# A helical minibinder against a cyanobacterial CHRD domain-containing protein

Our starting design is a minibinder of 77 residues that lays two helices against its target, a CHRD domain-containing protein from Cyanophyceae. The structures here are computed rather than measured, so take every effect on binding as a prediction.

Here is the target: MAAVGLAAALSLAPSISANAATFTYSSSLSGQNEVPPNASTATGLVTGALSGDPTNWQFSYDVSFDGLSAELILAHIHLAAPDPANPNLPATQRTGPVVHDLNNAPVNQGVTSGMFSGVWTSVDVMQAGMVDPATVYQSFLAGQYYFNLHSDTPEFAAPGEIRGQIEFEQAAAVPEPMTGAAMLAAGAIAVATTRQKQRSAP

And here is the starting design: MDRDILKLAIFSAEKMFNFYKKRFKKYKKKYKEYKKKGDKKGAKKAYKRLEMYYDFMYETKQEIQEYLEAYIESLKK

Co-folded model of the target and the binder:
Amino acid sequence: MAAVGLAAALSLAPSISANAATFTYSSSLSGQNEVPPNASTATGLVTGALSGDPTNWQFSYDVSFDGLSAELILAHIHLAAPDPANPNLPATQRTGPVVHDLNNAPVNQGVTSGMFSGVWTSVDVMQAGMVDPATVYQSFLAGQYYFNLHSDTPEFAAPGEIRGQIEFEQAAAVPEPMTGAAMLAAGAIAVATTRQKQRSAP
Amino acid sequence: MDRDILKLAIFSAEKMFNFYKKRFKKYKKKYKEYKKKGDKKGAKKAYKRLEMYYDFMYETKQEIQEYLEAYIESLKK
Repeated sequence: MAAVGLAAALSLAPSISANAATFTYSSSLSGQNEVPPNASTATGLVTGALSGDPTNWQFSYDVSFDGLSAELILAHIHLAAPDPANPNLPATQRTGPVVHDLNNAPVNQGVTSGMFSGVWTSVDVMQAGMVDPATVYQSFLAGQYYFNLHSDTPEFAAPGEIRGQIEFEQAAAVPEPMTGAAMLAAGAIAVATTRQKQRSAP
Repeated sequence: MDRDILKLAIFSAEKMFNFYKKRFKKYKKKYKEYKKKGDKKGAKKAYKRLEMYYDFMYETKQEIQEYLEAYIESLKK
């Protein structure tokens, strides 16, 4: 009756391979990042990671926000949907549908500042039944998602008050050859970031 | 717009419609409470909010219709 052990061994190999693919991010939320930009002085920061593979992934977020103009009422991840009329717009200048309600957000609790955290997973996407989880995973890596926090004012309730794009940093790796390791540890930061000056500026 | 994106947009818009509806009911109730108390300033603010959320419900319903039409059109390809 130990068929469970054999099945578990066969299923572990892909999972081990998937755990090696972890992408981290840091997203700064501001009114200047909204489309169109607004004059809000509220700020936010979200950090976390996307881990796994296209069929079995987890996206984590640790959120802080401060100084919203009014009560937080909605906290979302949106898709920056393609714009057929403006096909060359970067994702940071596009808007689109809500794809995830941020878990544990203190919405409708009268707060203008706070902290919360949660996860969004391929299982959650499958249970919703509208979109292939692999499509979401590839769209994440293509930088097509953004955070948006909405406050209860006529100005911000529908469009949101502060926005931050989700752009991943490549996971740190230690390649087997010394030349490759040196390039990845030091050179990737230099090439990808214009060095230590920026961290995926929204 | 891609067919998968349209399905996502429809799903999202339906959730937003329900959210706006809940907010509309909340401020309708607050408006009645402020009127009963004779609080004119509170009643005016509550009325502005319920009117805003009613307009959002209407606009969202129109968006759902547009997404559905685009989705149906995409099936002809």

The binder's first helix begins on a greasy surface, with its Leu8 against target Val99 and Val131. Further along, binder Ser12 hydrogen bonds to the backbone of target Val98, and binder Phe19 covers target Ile73 and Leu74. The far end is polar: Arg23 and Tyr27 from the first helix, with Arg49 and Tyr53 from the second, gather around target Asp152.

## The acidic patch and its neighboring strand

We begin on the second helix with Y53E, which scores below the starting design. The tyrosine hydrogen bonds to target Asp152, while glutamate finds no stable partner. Trading a hydrogen bond donor for a negative charge is probably a poor fit beside an aspartate. The starting design remains the running best.

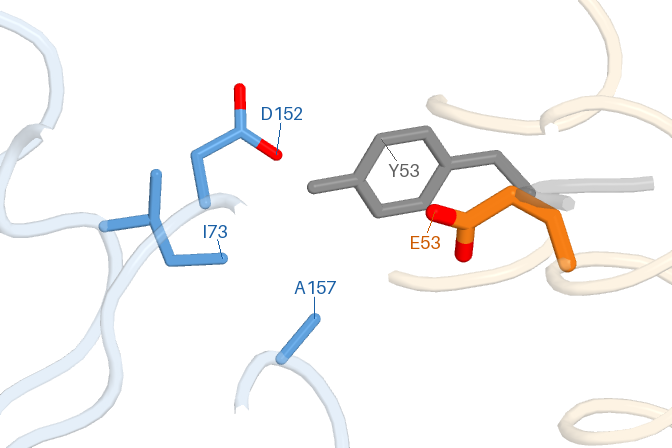
Y53E is shown with target Ile73, Asp152 and Ala157, with the old side chain in gray, the new one in orange and target residues in blue. In every panel, a dashed line is a polar contact in that particular model; the discussion ignores those that don't recur across predictions.

Round two, F19Y on the first helix, is predicted to be harmless, with no real gain. The ring's packing against target Ile73 and Leu74 disappears, but the binder shifts and its Phe56 reaches target Leu74. That may make up for the loss. We don't keep the edit.

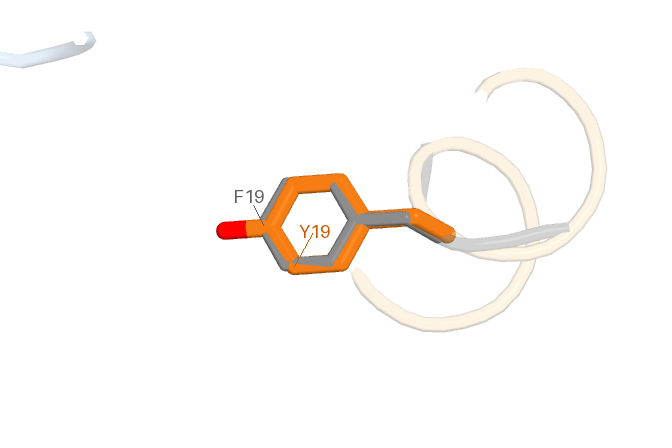
F19Y is shown with the old binder laid onto the new pose and no target residue near enough to draw.

Next comes R49E on the second helix, and it is predicted to impair binding. Arginine lies against target Asp152, forms a salt bridge with it and hydrogen bonds to its backbone. Glutamate instead puts like charges side by side, which likely outweighs some new packing along the first helix. We keep the arginine.

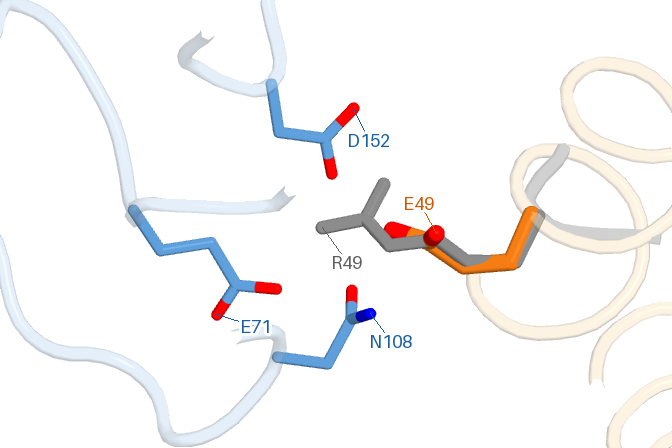
R49E is shown with target Glu71, Asn108 and Asp152, with the old binder laid onto the new pose.

Round four combines F19G and Y20W on the first helix with R49D and Y53L on the second. The set is predicted to be harmful and is dropped. The binder can no longer be placed reliably, so we can only reason from what is removed: the ring over target Ile73 and Leu74, and hydrogen bond donors to target Asp152. Binder Tyr20 has no stable contact to lose, and we can't single out any edit.

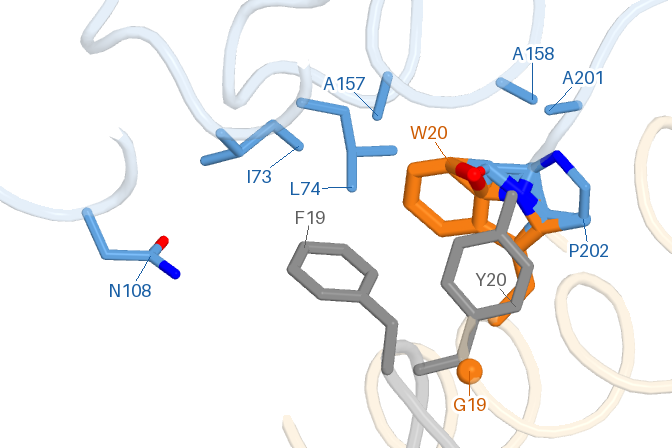
Y20W and F19G are shown with target residues including Ile73, Leu74, Asn108, Ala157 and Ala158.

What about R23L, on the first helix? It scores below the running best. Arginine forms salt bridges with target Glu71 and Asp152 and hydrogen bonds to target Asn108. Leucine, shorter and uncharged, holds on to none of them, which suggests that this acidic patch favors a long, positive side chain. We stay with the starting design.

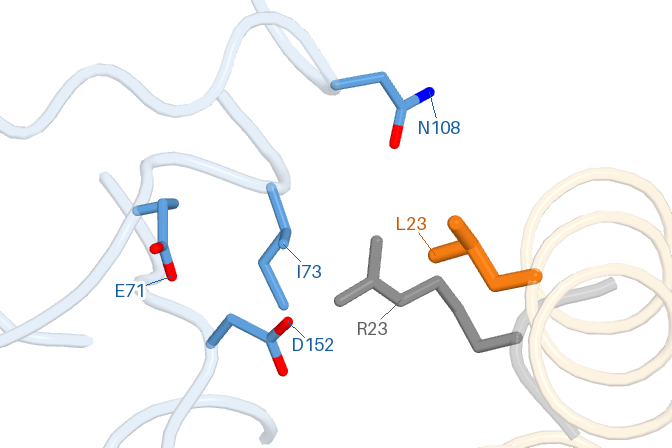
R23L is shown with target Glu71, Ile73, Asn108 and Asp152.

## The hydrophobic patch and the backbone edge

In round six, K7L, early in the first helix, scores about level with the running best and isn't kept. Lysine rests against target Met130, whereas leucine only grazes target Val131. The binder shifts, bringing its Leu8 to target Val136, its Met16 to target Val98 and its Lys45 into a salt bridge with target Glu71. Gains and losses seem to cancel.

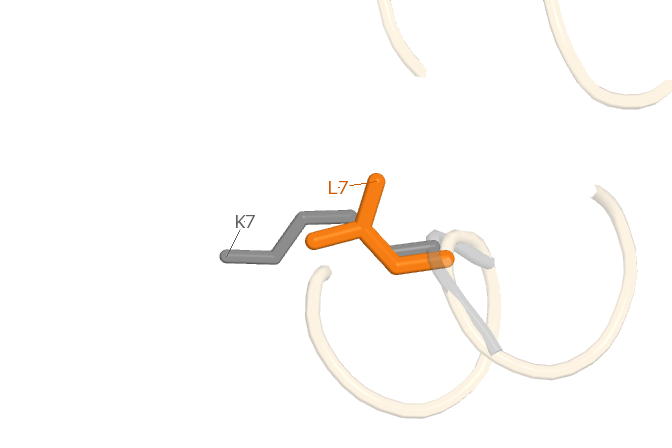
K7L is shown with the old binder overlaid on the new pose and no target residue within drawing range.

A little further along that helix we have S12N, which is predicted to improve binding by a large margin. Serine touches target Val98 and hydrogen bonds to its backbone. Asparagine lies against both target Val98 and Val99, and its hydrogen bond goes to the backbone of the latter, a strand residue.

Why might that help? An amide reaches further than a serine hydroxyl and can both donate and accept hydrogen bonds, so it plausibly fits this exposed backbone better. The start of the helix also gains contacts, with binder Asp4 hydrogen bonding to target Thr135 and binder Lys7 meeting target Val131. This design becomes the running best.

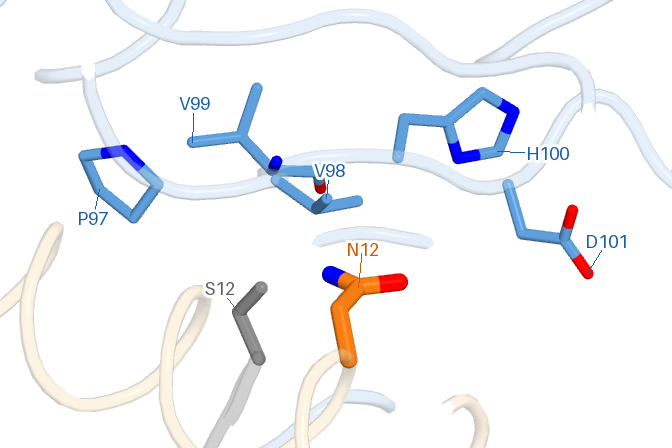
S12N is shown with target Pro97, Val98, Val99, His100 and Asp101.

Round eight brings D4G, K15L and Y27F on the first helix and Y67G on the second. Together they score below the running best and are discarded. Glycine at position 4 gives up hydrogen bonds to target Thr135 and the backbone of target Asp132. Leucine loses the salt bridge to target Asp101, and phenylalanine lacks the hydroxyl that bonds to target Asp152. Binder Tyr67 has only a glancing contact with target Pro97 to lose. The missing polar contacts may be responsible, as may glycine's tendency to loosen helices.

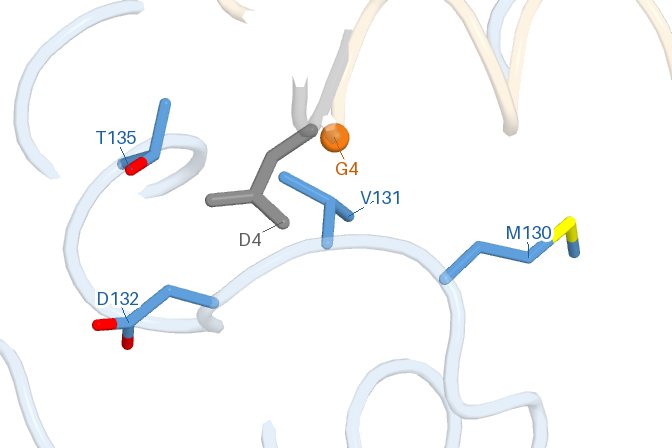
D4G is shown with target Met130, Val131, Asp132 and Thr135.

Now take F11Y, on the first helix, which is predicted to be harmless. Either ring sits against target Ala128, so the added hydroxyl appears to matter little. Binder Lys15 loses its close packing with target Asp101 at no evident cost. The running best is unchanged.

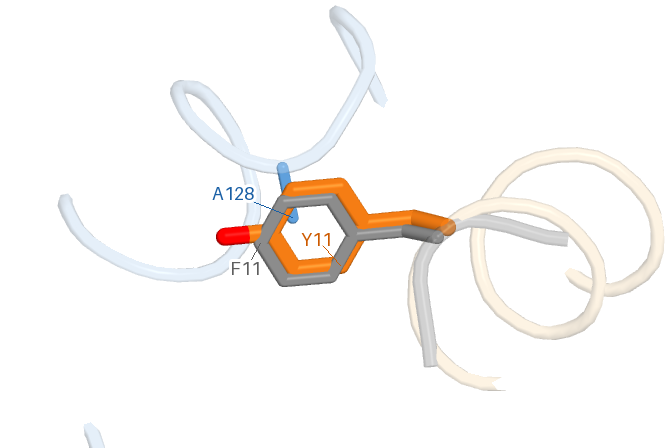
F11Y is shown beside target Ala128.

In round ten, F11Y returns with M16I on the first helix, plus F56L and Y58K on the second. This combination is predicted to be helpful. Binder Tyr11 stays on target Ala128, and isoleucine keeps methionine's contacts with target His76 and Val98. Leucine at position 56 retains target Ala158 but lets go of target Ala157, and position 58 has no lasting contact before or after. Nearby, binder Met52 picks up target Thr153.

Perhaps the stiffer isoleucine and smaller leucine let the helices settle more snugly. Only F11Y has been tried alone, and it is neutral, so we can't assign the credit. All four edits join S12N in the new running best.

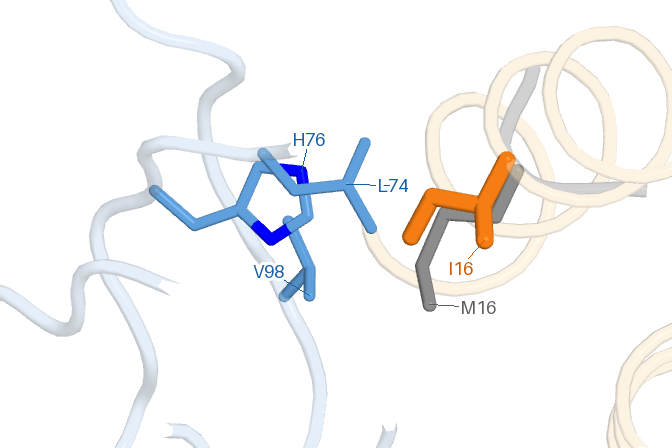
M16I is shown with target Leu74, His76 and Val98.

Round eleven puts N12R on the first helix and L50A, M52N and E59L on the second. The result scores far below the running best and is set aside. Arginine still lies on target Val98 and Val99, but the backbone hydrogen bond is gone. It forms a salt bridge with target Asp101 while binder Lys15 loses its own, so one charged partner merely replaces another.

At binder position 52, methionine spans target Thr153, Pro154 and Ala157, whereas asparagine just brushes the proline. Binder positions 50 and 59 have no stable contact either way. The losses at 12 and 52 are the likeliest causes, though neither is isolated.

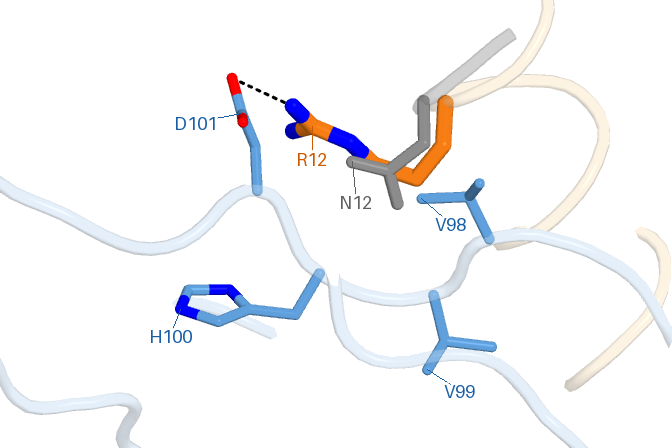
N12R is shown with target Val98, Val99, His100 and Asp101.

## Both ends of the interface

Next, M1I and D4E near the binder's amino terminus come with R49G and Y53I on the second helix, and the set is predicted to impair binding. Isoleucine, in the opening loop, keeps target Pro97 and adds target Leu79 and Ala81. Glutamate keeps the bond to the backbone of target Asp132, though not the one to target Thr135. At the other end, glycine and isoleucine abandon target Asp152, and the tyrosine's packing with target Ile73 goes too. Extra contact at the tip apparently can't pay for that, and none of these edits is kept.

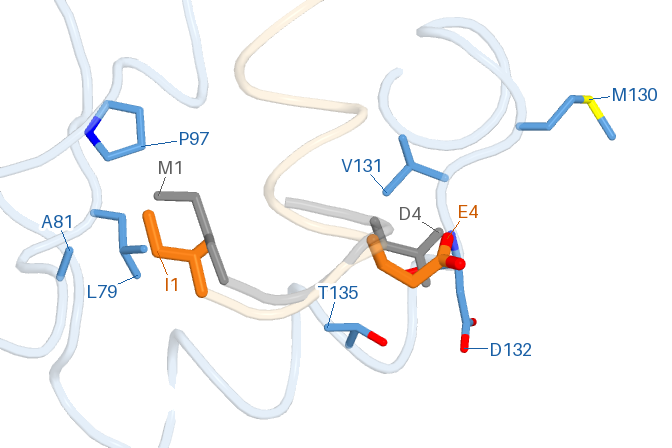
D4E and M1I are shown with target Leu79, Ala81, Pro97, Met130, Val131, Asp132 and Thr135.

Round thirteen is K48E on the second helix, and it is predicted to be harmless. Neither side chain settles against the target. Compare R49E next door: the cost of reversing a charge seems to depend on whether the residue engages the acidic patch. The running best keeps its lysine.

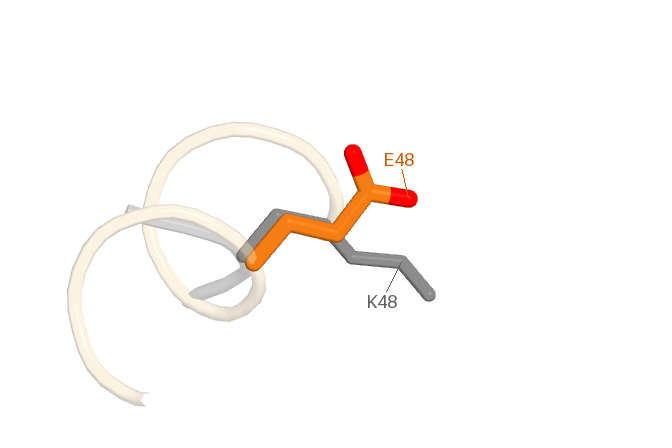
K48E is shown with no target residue close enough to draw.

On the first helix, L8M scores about the same as the running best and isn't adopted. Both side chains nestle against target Val99 and Val131, with methionine trading target Trp120 for target Val136. Binder Lys7 gains a hydrogen bond to the backbone of target Met130, while binder Asp4 loses some packing. This pocket appears to accept either hydrophobic shape.

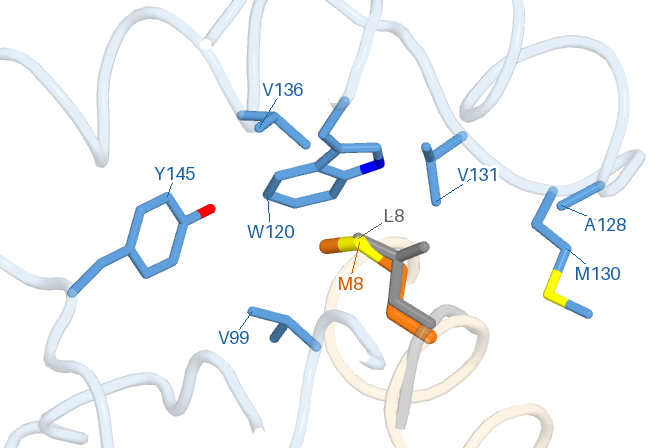
L8M is shown with target residues including Val99, Trp120, Val131 and Val136.

Round fifteen joins A9I, Y11F and R23A on the first helix with Y53V on the second. It is predicted to be very harmful, so the running best stands. Binder positions 9 and 11 keep their partners, target Pro97 and Ala128. Alanine, however, loses the arginine's links to target Glu71, Asn108 and Asp152, and valine loses the tyrosine's hold on target Ile73 and Asp152. Those losses probably dominate, in line with the single edits at positions 23 and 53.

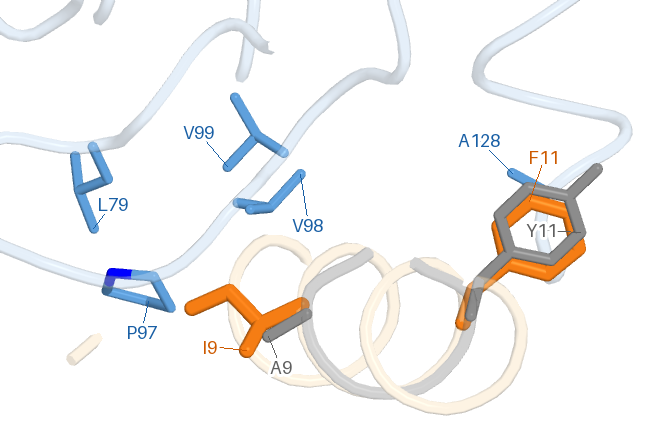
A9I and Y11F are shown with target Leu79, Pro97, Val98, Val99 and Ala128.

Then we have L8E, A9I and F19Y on the first helix, with Y53W on the second. This design scores far below the running best and is dropped. It has no dependable placement, so there are no new contacts to read. Glutamate would bring a charge among target Val99, Trp120 and Val131, and tryptophan lacks the hydroxyl that bonds to target Asp152. Either could hurt, but so could the edits facing target Pro97 and target Ile73 and Leu74.

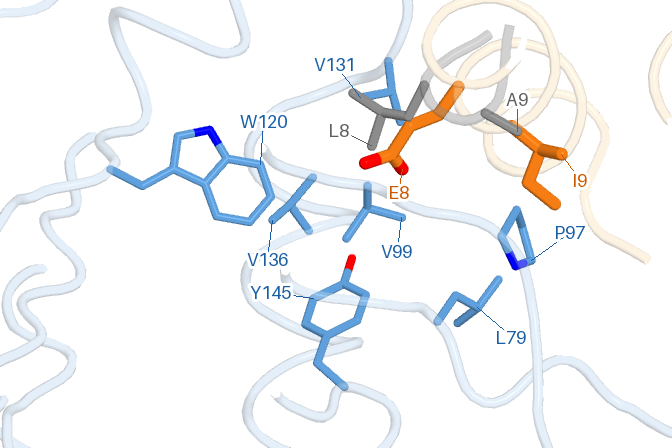
L8E and A9I are shown with target residues including Leu79, Pro97, Val99, Trp120 and Val131.

## The interface as a whole

The best design overall comes from round ten and carries F11Y, S12N, M16I, F56L and Y58K. It scores far above the start, and its interface is predicted with confidence.

Here is its sequence: MDRDILKLAIYNAEKIFNFYKKRFKKYKKKYKEYKKKGDKKGAKKAYKRLEMYYDLMKETKQEIQEYLEAYIESLKK

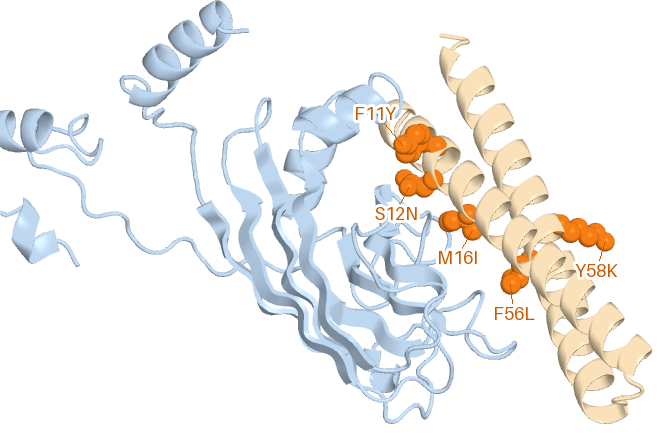
The final complex is shown with the target in pale blue, the binder in pale orange and the side chains that differ from the start as orange spheres.

So what does this target want? At the center, the predictions favor asparagine at binder position 12, bonding to the backbone of target Val99. At the acidic patch around target Asp152, they favor positive charge and hydrogen bond donors: binder Arg23, Arg49 and Tyr53. Binder Asp4, Lys15 and Tyr27 add polar contacts, although the evidence for them comes only from a combined edit.

Around these, the predictions favor hydrophobic packing, with leucine or methionine at binder position 8 and phenylalanine or tyrosine at 11 and 19. Binder Ile16, Met52 and Leu56 belong to the best combination, though none is tested alone.

They argue against acidic side chains facing target Asp152 and against replacing its polar partners with small or greasy ones. More tentatively, they also disfavor a charge in the pocket around binder position 8, and giving up the backbone hydrogen bond at position 12 for a salt bridge.